Notebook: Changes to a Binder for an OsmC-like Protein

The target was a bacterial OsmC-like protein.

Target sequence: MTSNIYRARGDNQPGVTGRIHTLAAQIEFDGSPTMGDAVPGPAHLLAASLAACVLKNVERFGQMLPFAYSAAQVDVELERQDAPPRIIRASYELRVHTDEPAVRCALLHKNIRKFGTISNTLAQACALEPVMLALRTDGSVTRV

Starting binder sequence: QRRPKLDKARLIQFLRRFLDNPRDELDFVKDILRTFKGDGGDVDEEEIEILEEIIEELEAEIEREDRDD

The predicted pose of the binder on its target:
């Protein structure tokens, strides 16, 4: 039976890096207002979640549609405002290494946008700006 | 990389899990079919047959539901 509930546990102490636990993984996080950028803060973890969501769906729809690709990378950006504190914009640039025709690339990205759990959740709270690039073996690039 | 093969059972399982009515399921499958036909030269006839079978099954389901209203 597949659970629809996802869990994380966290612990922190003043003056040290905090930790988040999920499944067998541990993630250091910046639990201090004075710490710099050595480890991720909450906004970085949110950006990481969107990145994982996008990449996981490339694989899901690669198997489902189907769609051939050899590798994928993604860069995510979140913009935060101070008053009131929230994320106001999320963007990603997905790069898929593929020679699939442009119409299949468009179908892939359409479904990634439609069925992404994290991206759908963020889109209800902030502007979402998705970009996909298809990187061809001949060196050409197609924006999708 | 080689394109995976379209799997009818896997596609139906996805439709049932992530869409909540046969009309949305039908729209999804038709979108795949239109995309494959728009591609022109890369069409796998077996995959087209699978998509058309699913469409026929969904259309029959919709027809039965419309009659029961």
């Amino acid at each position: 039976m597949t659970s629809n509930i996802y869990r994380a546990r966290g612990d922190n102490q003043p003056g040290v890096t905090g930790r988040i636990h999920t499944l067998a993984a541990q993630i250091e996080f910046d639990g201090s207002p004075t710490m710099g950028d050595a480890v991720p803060g909450p906004a970085h973890l949110l950006a990481a979640s969107l990145a994982a969501c996008v990449l996981k769906n490339v694989e899901r729809f690669g198997q489902m549609l189907p769609f051939a690709y050899s590798a994928a990378q993604v860069d995510v950006e979140l913009e935060r405002q101070d008053a009131p504190p929230r994320i106001i914009r999320a963007s990603y640039e997905l790069r898929v290494h593929t020679d699939e025709p442009a119409v299949r690339c468009a179908l892939l990205h359409k479904n990634i946008r439609k069925f992404g759990t994290i991206s759908n959740t963020l889109a209800q709270a902030c502007a979402l700006e998705p970009v996909m690039l298809a990187l061809r073996t001949d060196g050409s690039v197609t924006r999708v | 990389q080689r394109r995976p093969k379209l799997d009818k059972a896997r596609l139906i399982q996805f439709l049932r899990r992530f869409l909540d009515n046969p009309r949305d399921e039908l729209d999804f499958v038709k979108d795949i079919l239109r995309t494959f036909k728009g591609d022109g030269g890369d069409v796998d006839e077996e995959e087209i047959e699978i998509l058309e079978e699913i469409i026929e099954e969904l259309e029959a389901e919709i027809e039965r539901e419309d009659r029961d209203d």

Nothing here was tested in the laboratory: the structures and every effect on binding are model predictions.

Candidate 1. The mutations were methionine in place of Arg3 in the N-terminal loop, tryptophan in place of Phe18 in helix 1, and methionine in place of Thr35 in helix 2. This candidate ranked far lower than the parent sequence, the starting design. Arg3 had paired with target Glu100, Phe18 had touched Phe115, and Thr35 had sat against Val103, Arg104 and Leu107. The model found no reliable placement for the new version, so no new contacts can be read. Losing the positive charge opposite Glu100 may have contributed.

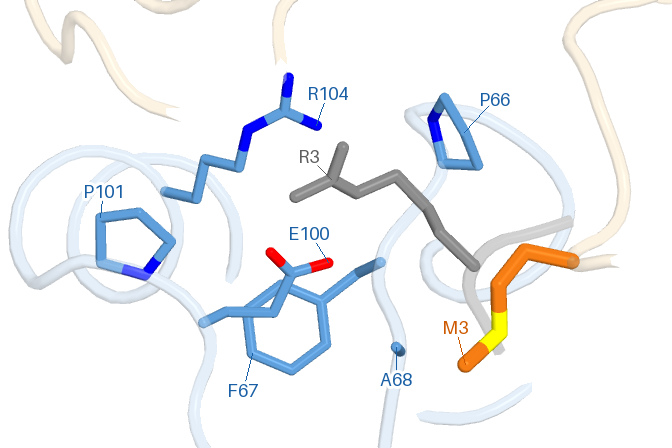
Methionine in place of binder Arg3, overlaid on the parent pose: old side chain gray, new one orange, target residues including Pro66, Glu100 and Arg104 blue. Each close-up shows one of several predicted models, with close polar atoms joined by dashes; some don't hold up in repeat predictions, and the text doesn't count them.

Candidate 2. Histidine in place of Phe28 in helix 2 was combined with glutamate in place of Asp42, in a loop, and arginine in place of Glu49 in helix 3. It was a better predicted binder, and all three mutations were carried into the parent sequence. Phe28 had rested on target Asn111 and Phe115; His28 kept Phe115 and hydrogen-bonded to Asn111. Asp42 had lain near the like-charged Glu100, whereas Glu42 made no lasting contact. Residue 49 touched nothing before or after, but binder Glu47 gained a salt bridge with Arg104. A polar ring probably suits Asn111 better, though the three mutations were not separated.

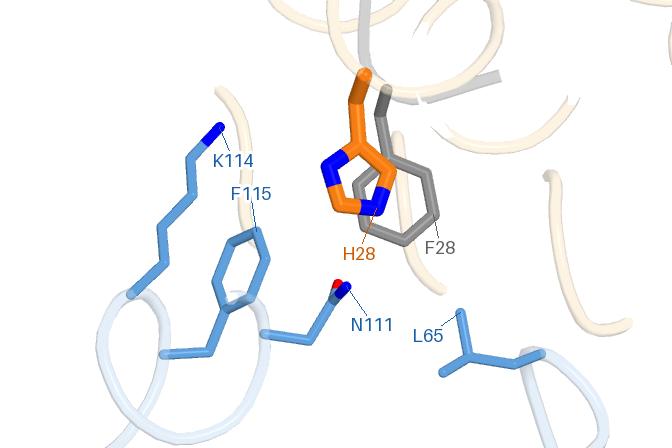
Histidine in place of binder Phe28, with target Leu65, Asn111, Lys114 and Phe115.

Candidate 3. Leucine replaced Gln1 at the N-terminus, asparagine replaced Phe18 in helix 1, and alanine replaced Leu51 in helix 3. Predicted affinity fell. Leu1 kept the contacts of Gln1 with target Tyr69 and Ser70 and added Ala68. Asn18 still touched Phe115 and hydrogen-bonded to Arg60, while position 51 was away from the target throughout. Elsewhere, binder Asp39 lost its salt bridge with Arg104 and His28 its hydrogen bond to Asn111. One likely factor is that small, polar asparagine covers Phe115 less well than phenylalanine.

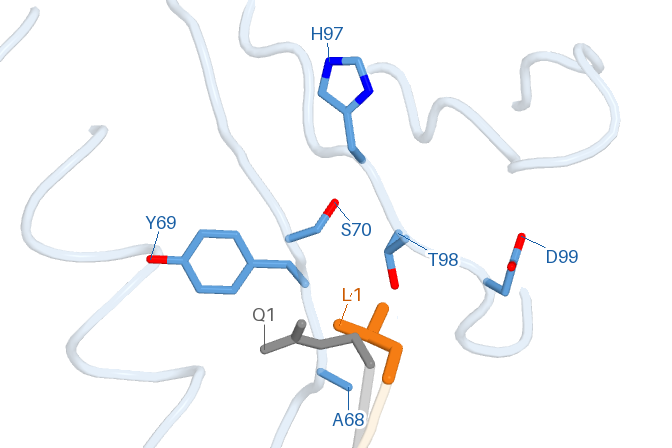
Leucine in place of binder Gln1, with target Ala68, Tyr69, Ser70, His97, Thr98 and Asp99.

Candidate 4. Phenylalanine went in place of Arg2, near the N-terminus, and aspartate in place of Leu19, in the loop after helix 1. The pair ranked lower than the parent sequence. Residue 2 only grazed target Ala68 in either form. Leu19 had lain against Phe115; Asp19 stayed there and formed a salt bridge with Lys114. That new pairing evidently did not compensate, perhaps because a charged group is a poor neighbor for an aromatic ring.

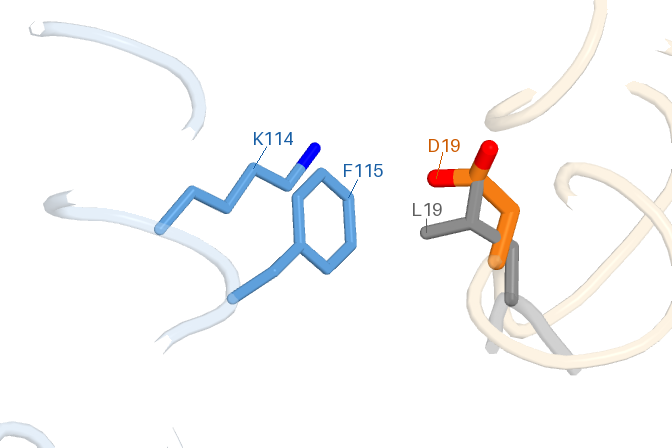
Aspartate in place of binder Leu19, with target Lys114 and Phe115.

Candidate 5. Helix 1 received arginine in place of Leu11 and serine in place of Phe14, and helix 2 received alanine in place of Asp31. Predicted affinity dropped by a large margin. In the parent sequence Leu11 touched target Met64, Phe14 covered Phe61, Met64 and Phe115, and Asp31 paired with Lys110. No dependable pose emerged for the new version. The mutations removed greasy surface and a negative charge together, which plausibly explains the fall without showing which loss mattered most.

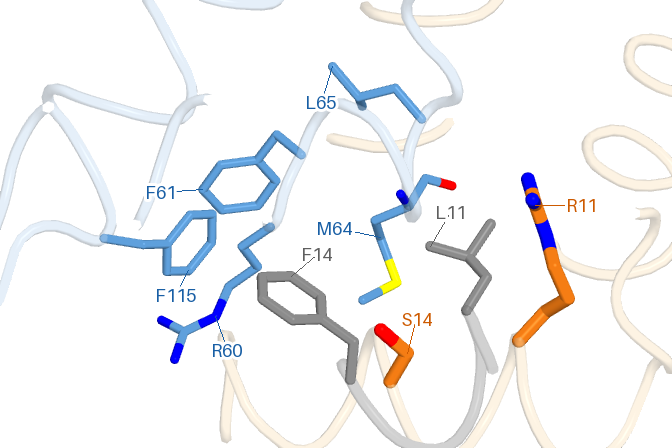
Arginine in place of binder Leu11 and serine in place of Phe14, overlaid on the parent pose, with target Arg60, Phe61, Met64, Leu65 and Phe115.

Candidate 6. Lysine took the place of Arg2, near the N-terminus, and asparagine the place of Asp44, in the loop before helix 3. This was a better predicted binder, so both mutations joined the parent sequence. The contacts do not explain why: residue 2 still only brushed target Ala68, residue 44 had no lasting contact in either form, and binder Arg3 even lost its touch on Phe67.

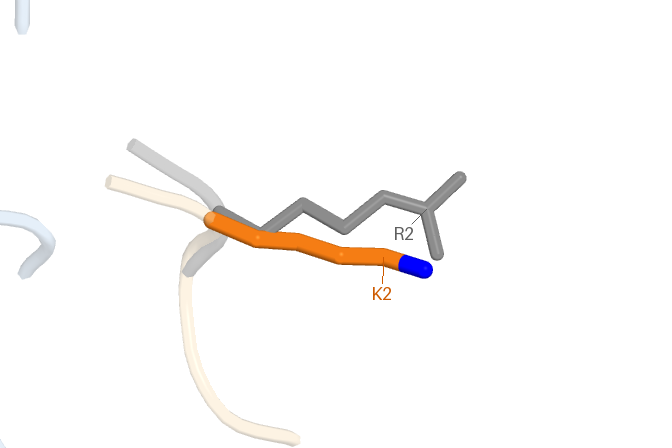
Lysine in place of binder Arg2; no target residue is close enough to be drawn.

Candidate 7. Glutamine in place of Phe14 in helix 1 was paired with alanine in place of Phe36 in helix 2. The result ranked far lower. Phe14 had covered target Phe61, Met64 and Phe115, but Gln14 held only Met64. Phe36 had touched Leu65, Pro66 and Arg104; Ala36 merely grazed Arg104. The salt bridge from binder Glu47 to Arg104 also disappeared. Losing two large aromatic side chains at once is the likeliest cause.

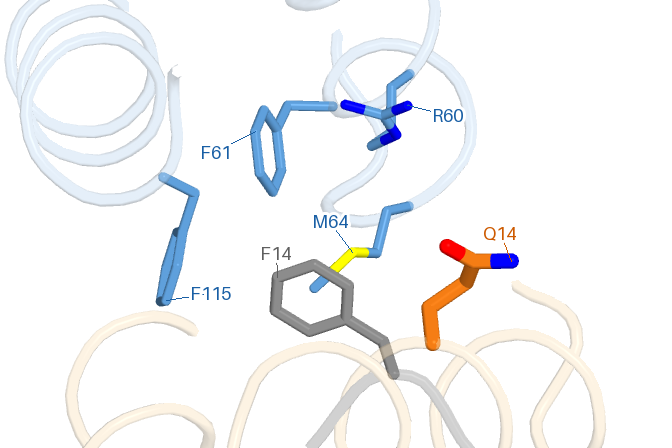
Glutamine in place of binder Phe14, with target Arg60, Phe61, Met64 and Phe115.

Candidate 8. Three mutations fell in helix 2: glutamate in place of Asp31, methionine in place of Ile32, and isoleucine in place of Gly38. Predicted affinity was essentially unchanged, and the parent sequence stayed as it was. Glu31 kept the salt bridge with target Lys110 and also reached Leu107. Met32 held Leu65 but gave up Leu107, while Ile38 settled against Val103, which Gly38 had scarcely met. Preserving the charge at 31 and the greasy character at 32 probably helped hold the level.

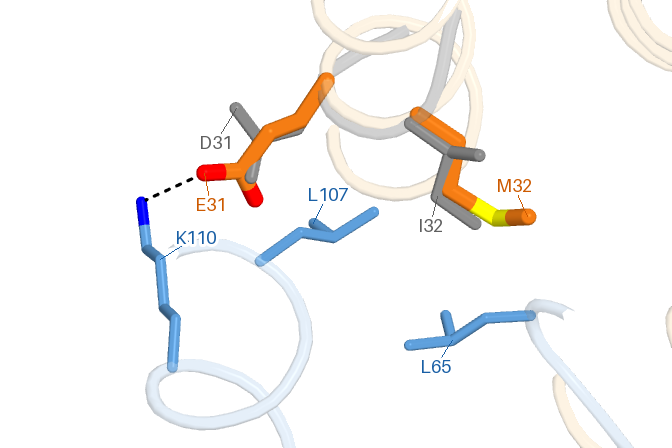
Glutamate in place of binder Asp31 and methionine in place of Ile32, with target Leu65, Leu107 and Lys110.

Candidate 9. Asparagine replaced Phe18 in helix 1, and isoleucine replaced Gly38 in helix 2. It proved a poorer predicted binder. Asn18 again touched target Phe115 and hydrogen-bonded to Arg60, and Ile38 this time found no steady partner. Because Ile38 had also been present in the level candidate 8, suspicion falls on Asn18, whose polar side chain offers Phe115 less greasy surface.

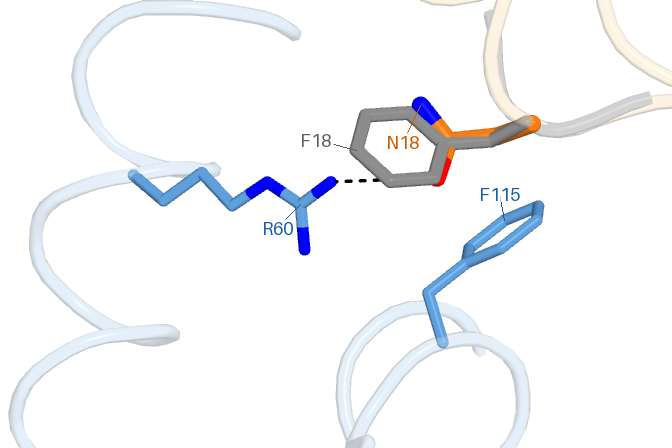
Asparagine in place of binder Phe18, with target Arg60 and Phe115.

Candidate 10. Helix 2 was given methionine in place of Ile32 and valine in place of Thr35. The ranking barely moved, and the parent sequence was retained. Met32 kept target Leu65 and lost Leu107, as before. Val35 held all of Thr35's contacts, with Val103, Arg104 and Leu107, probably because the two side chains are nearly the same size. The hydrogen bond from binder His28 to Asn111 was lost.

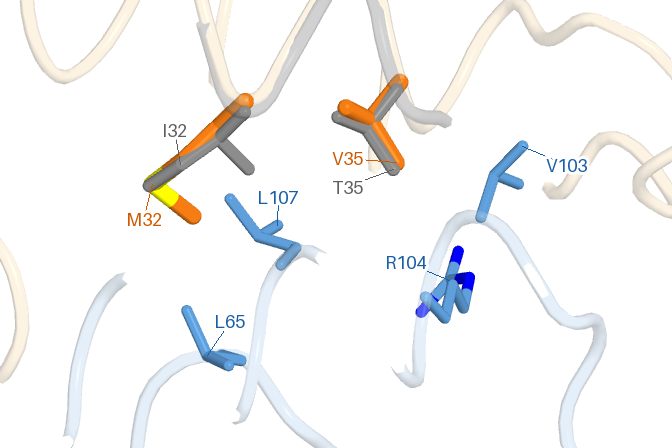
Valine in place of binder Thr35 and methionine in place of Ile32, with target Leu65, Val103, Arg104 and Leu107.

Candidate 11. Both mutations were in helix 1: asparagine in place of Arg10 and valine in place of Phe18. Together they matched the parent sequence in predicted affinity and were not carried forward. Arg10 had only skimmed target Gln63 and Met64, and Asn10 skimmed Met64 alone. Val18 remained against Phe115, suggesting that a smaller side chain is tolerated there if it stays greasy.

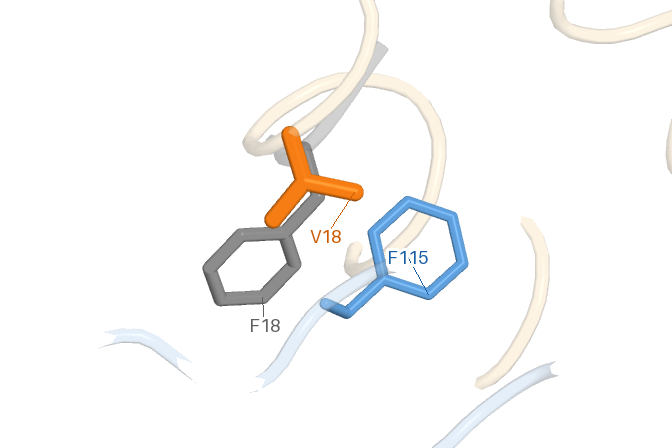
Valine in place of binder Phe18, with target Phe115.

Candidate 12. Leucine in place of Pro4 and phenylalanine in place of Leu6 altered the N-terminal loop, and isoleucine in place of Leu19 altered the loop after helix 1. Predicted affinity declined. Leu4 exchanged target Pro66 for Gln63, Phe6 kept Pro66 and added Leu65, and Ile19 stayed on Phe115. Meanwhile binder Glu47 lost its salt bridge with Arg104, and Phe36 lost Pro66. Those losses may outweigh the added bulk, but the mutations cannot be told apart.

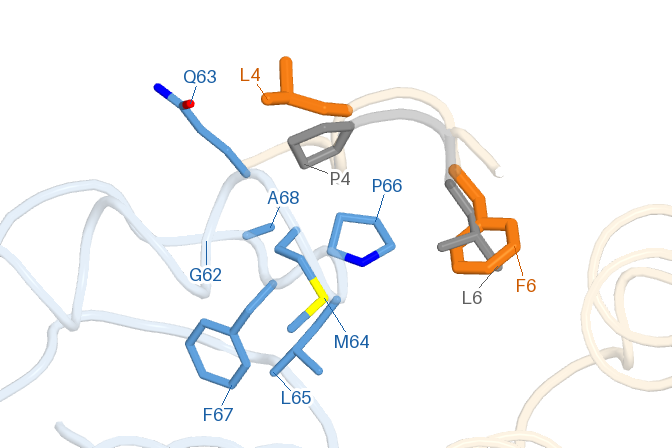
Leucine in place of binder Pro4 and phenylalanine in place of Leu6, with target residues from Gly62 to Ala68.

Candidate 13. Arginine in place of Lys2 restored the original residue near the N-terminus, and valine took the place of Leu11 in helix 1. The outcome was about level, leaving the parent sequence unchanged. Arg2 grazed target Ala68 just as Lys2 had. Val11 still touched Met64, presumably because it is smaller than leucine but equally greasy.

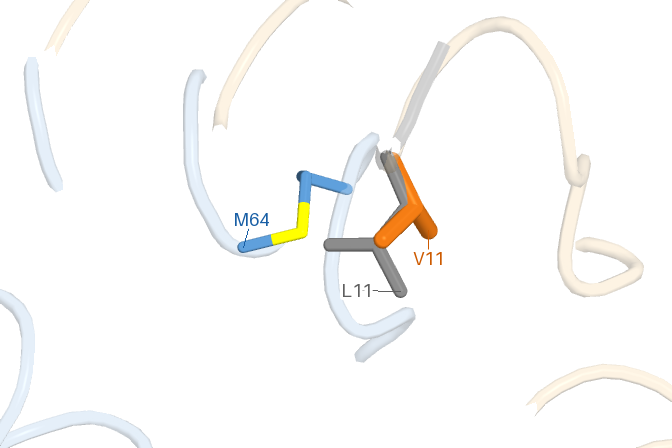
Valine in place of binder Leu11, with target Met64.

Candidate 14. Alanine replaced Leu6 in the N-terminal loop, and leucine replaced Phe14 in helix 1. This pair ranked far lower. Leu6 had covered target Pro66, and Phe14 had covered Phe61, Met64 and Phe115; the model could not place the altered binder with confidence. Both mutations reduced bulk, and Leu14 also lacked an aromatic ring, a plausible handicap beside two target phenylalanines.

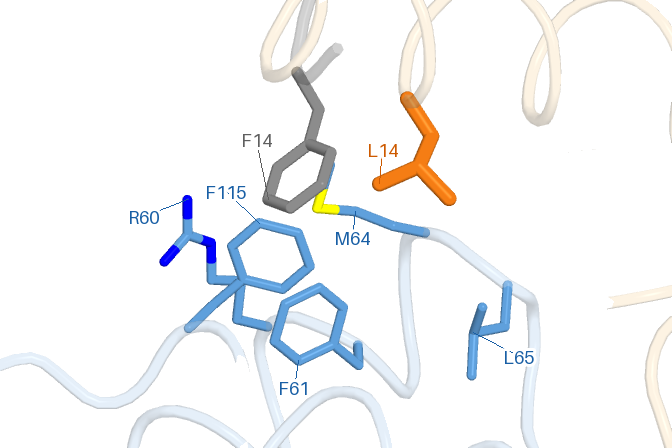
Leucine in place of binder Phe14, with target Arg60, Phe61, Met64, Leu65 and Phe115.

Candidate 15. The mutations were alanine in place of Lys5 in the N-terminal loop, serine in place of Asp39 in the loop after helix 2, and arginine in place of Glu47 in helix 3. Predicted affinity fell sharply. Asp39 and Glu47 had each formed a salt bridge with target Arg104. Ser39 made no lasting contact, and Arg47 moved onto Pro66. Lys5 had hardly met the target. Removing two negative charges around Arg104, and adding a positive one, probably did the harm.

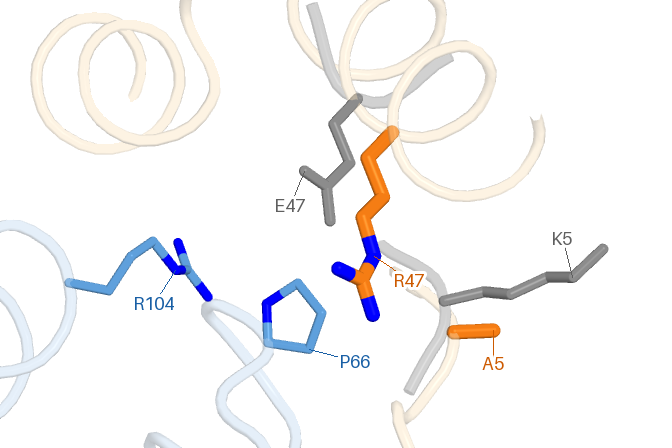
Arginine in place of binder Glu47 and alanine in place of Lys5, with target Pro66 and Arg104.

Candidate 16. Glutamine in place of Asp31 and tyrosine in place of Phe36 changed helix 2, while aspartate in place of Glu47 changed helix 3. It was a poorer predicted binder. Gln31 exchanged the salt bridge with target Lys110 for a hydrogen bond, and touched Leu107. Tyr36 kept Pro66 but lost Leu65 and Arg104. Asp47, shorter than glutamate, only grazed Pro66 and no longer paired with Arg104. Weaker charge pairing is a reasonable explanation, shared among the three mutations.

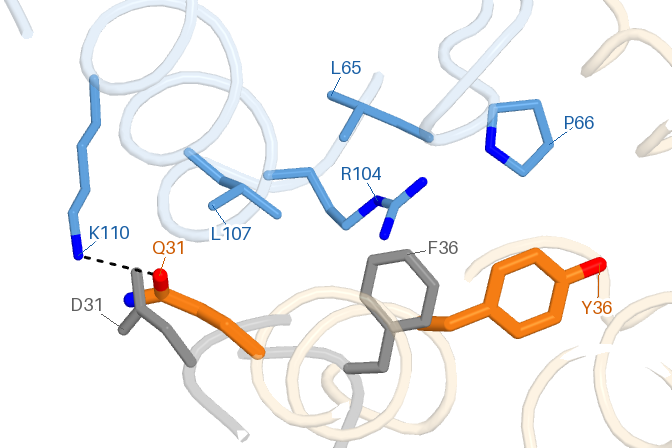
Tyrosine in place of binder Phe36 and glutamine in place of Asp31, with target Leu65, Pro66, Arg104, Leu107 and Lys110.

The best predicted binder overall was candidate 6, which ranked above the starting design and carried Lys2, His28, Glu42, Asn44 and Arg49.

Final binder sequence: QKRPKLDKARLIQFLRRFLDNPRDELDHVKDILRTFKGDGGEVNEEEIRILEEIIEELEAEIEREDRDD

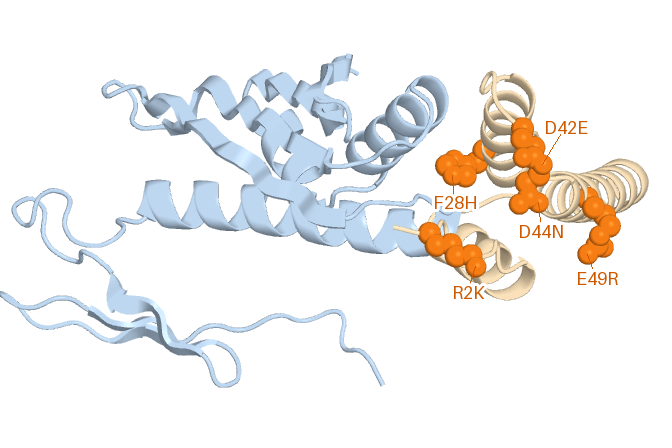
The whole final complex, target pale blue and binder pale orange, with side chains that differ from the start as orange spheres.

What this target wants from a binder, as far as the predictions show, is a greasy center ringed by well-placed charges. They favor phenylalanine at binder position 14, against target Phe61, Met64 and Phe115; serine, glutamine and leucine there all appeared in much poorer candidates, though always with other mutations. Position 18 should stay greasy: valine was tolerated, asparagine was not favored. Leucine or valine serves at 11, isoleucine or methionine at 32, and threonine or valine at 35. Phenylalanine at 36 looks worth keeping, as does leucine at 6 and 19, with less certainty.

Around that center, the predictions favor a negative charge at 31 facing Lys110, and negative charges at 39 and 47 facing Arg104, with glutamate apparently preferable to aspartate at 47. Arg3 opposite Glu100 and His28 beside Asn111 also look useful, though neither was tested alone. Best avoided are polar replacements in the greasy center and positive charge near Arg104.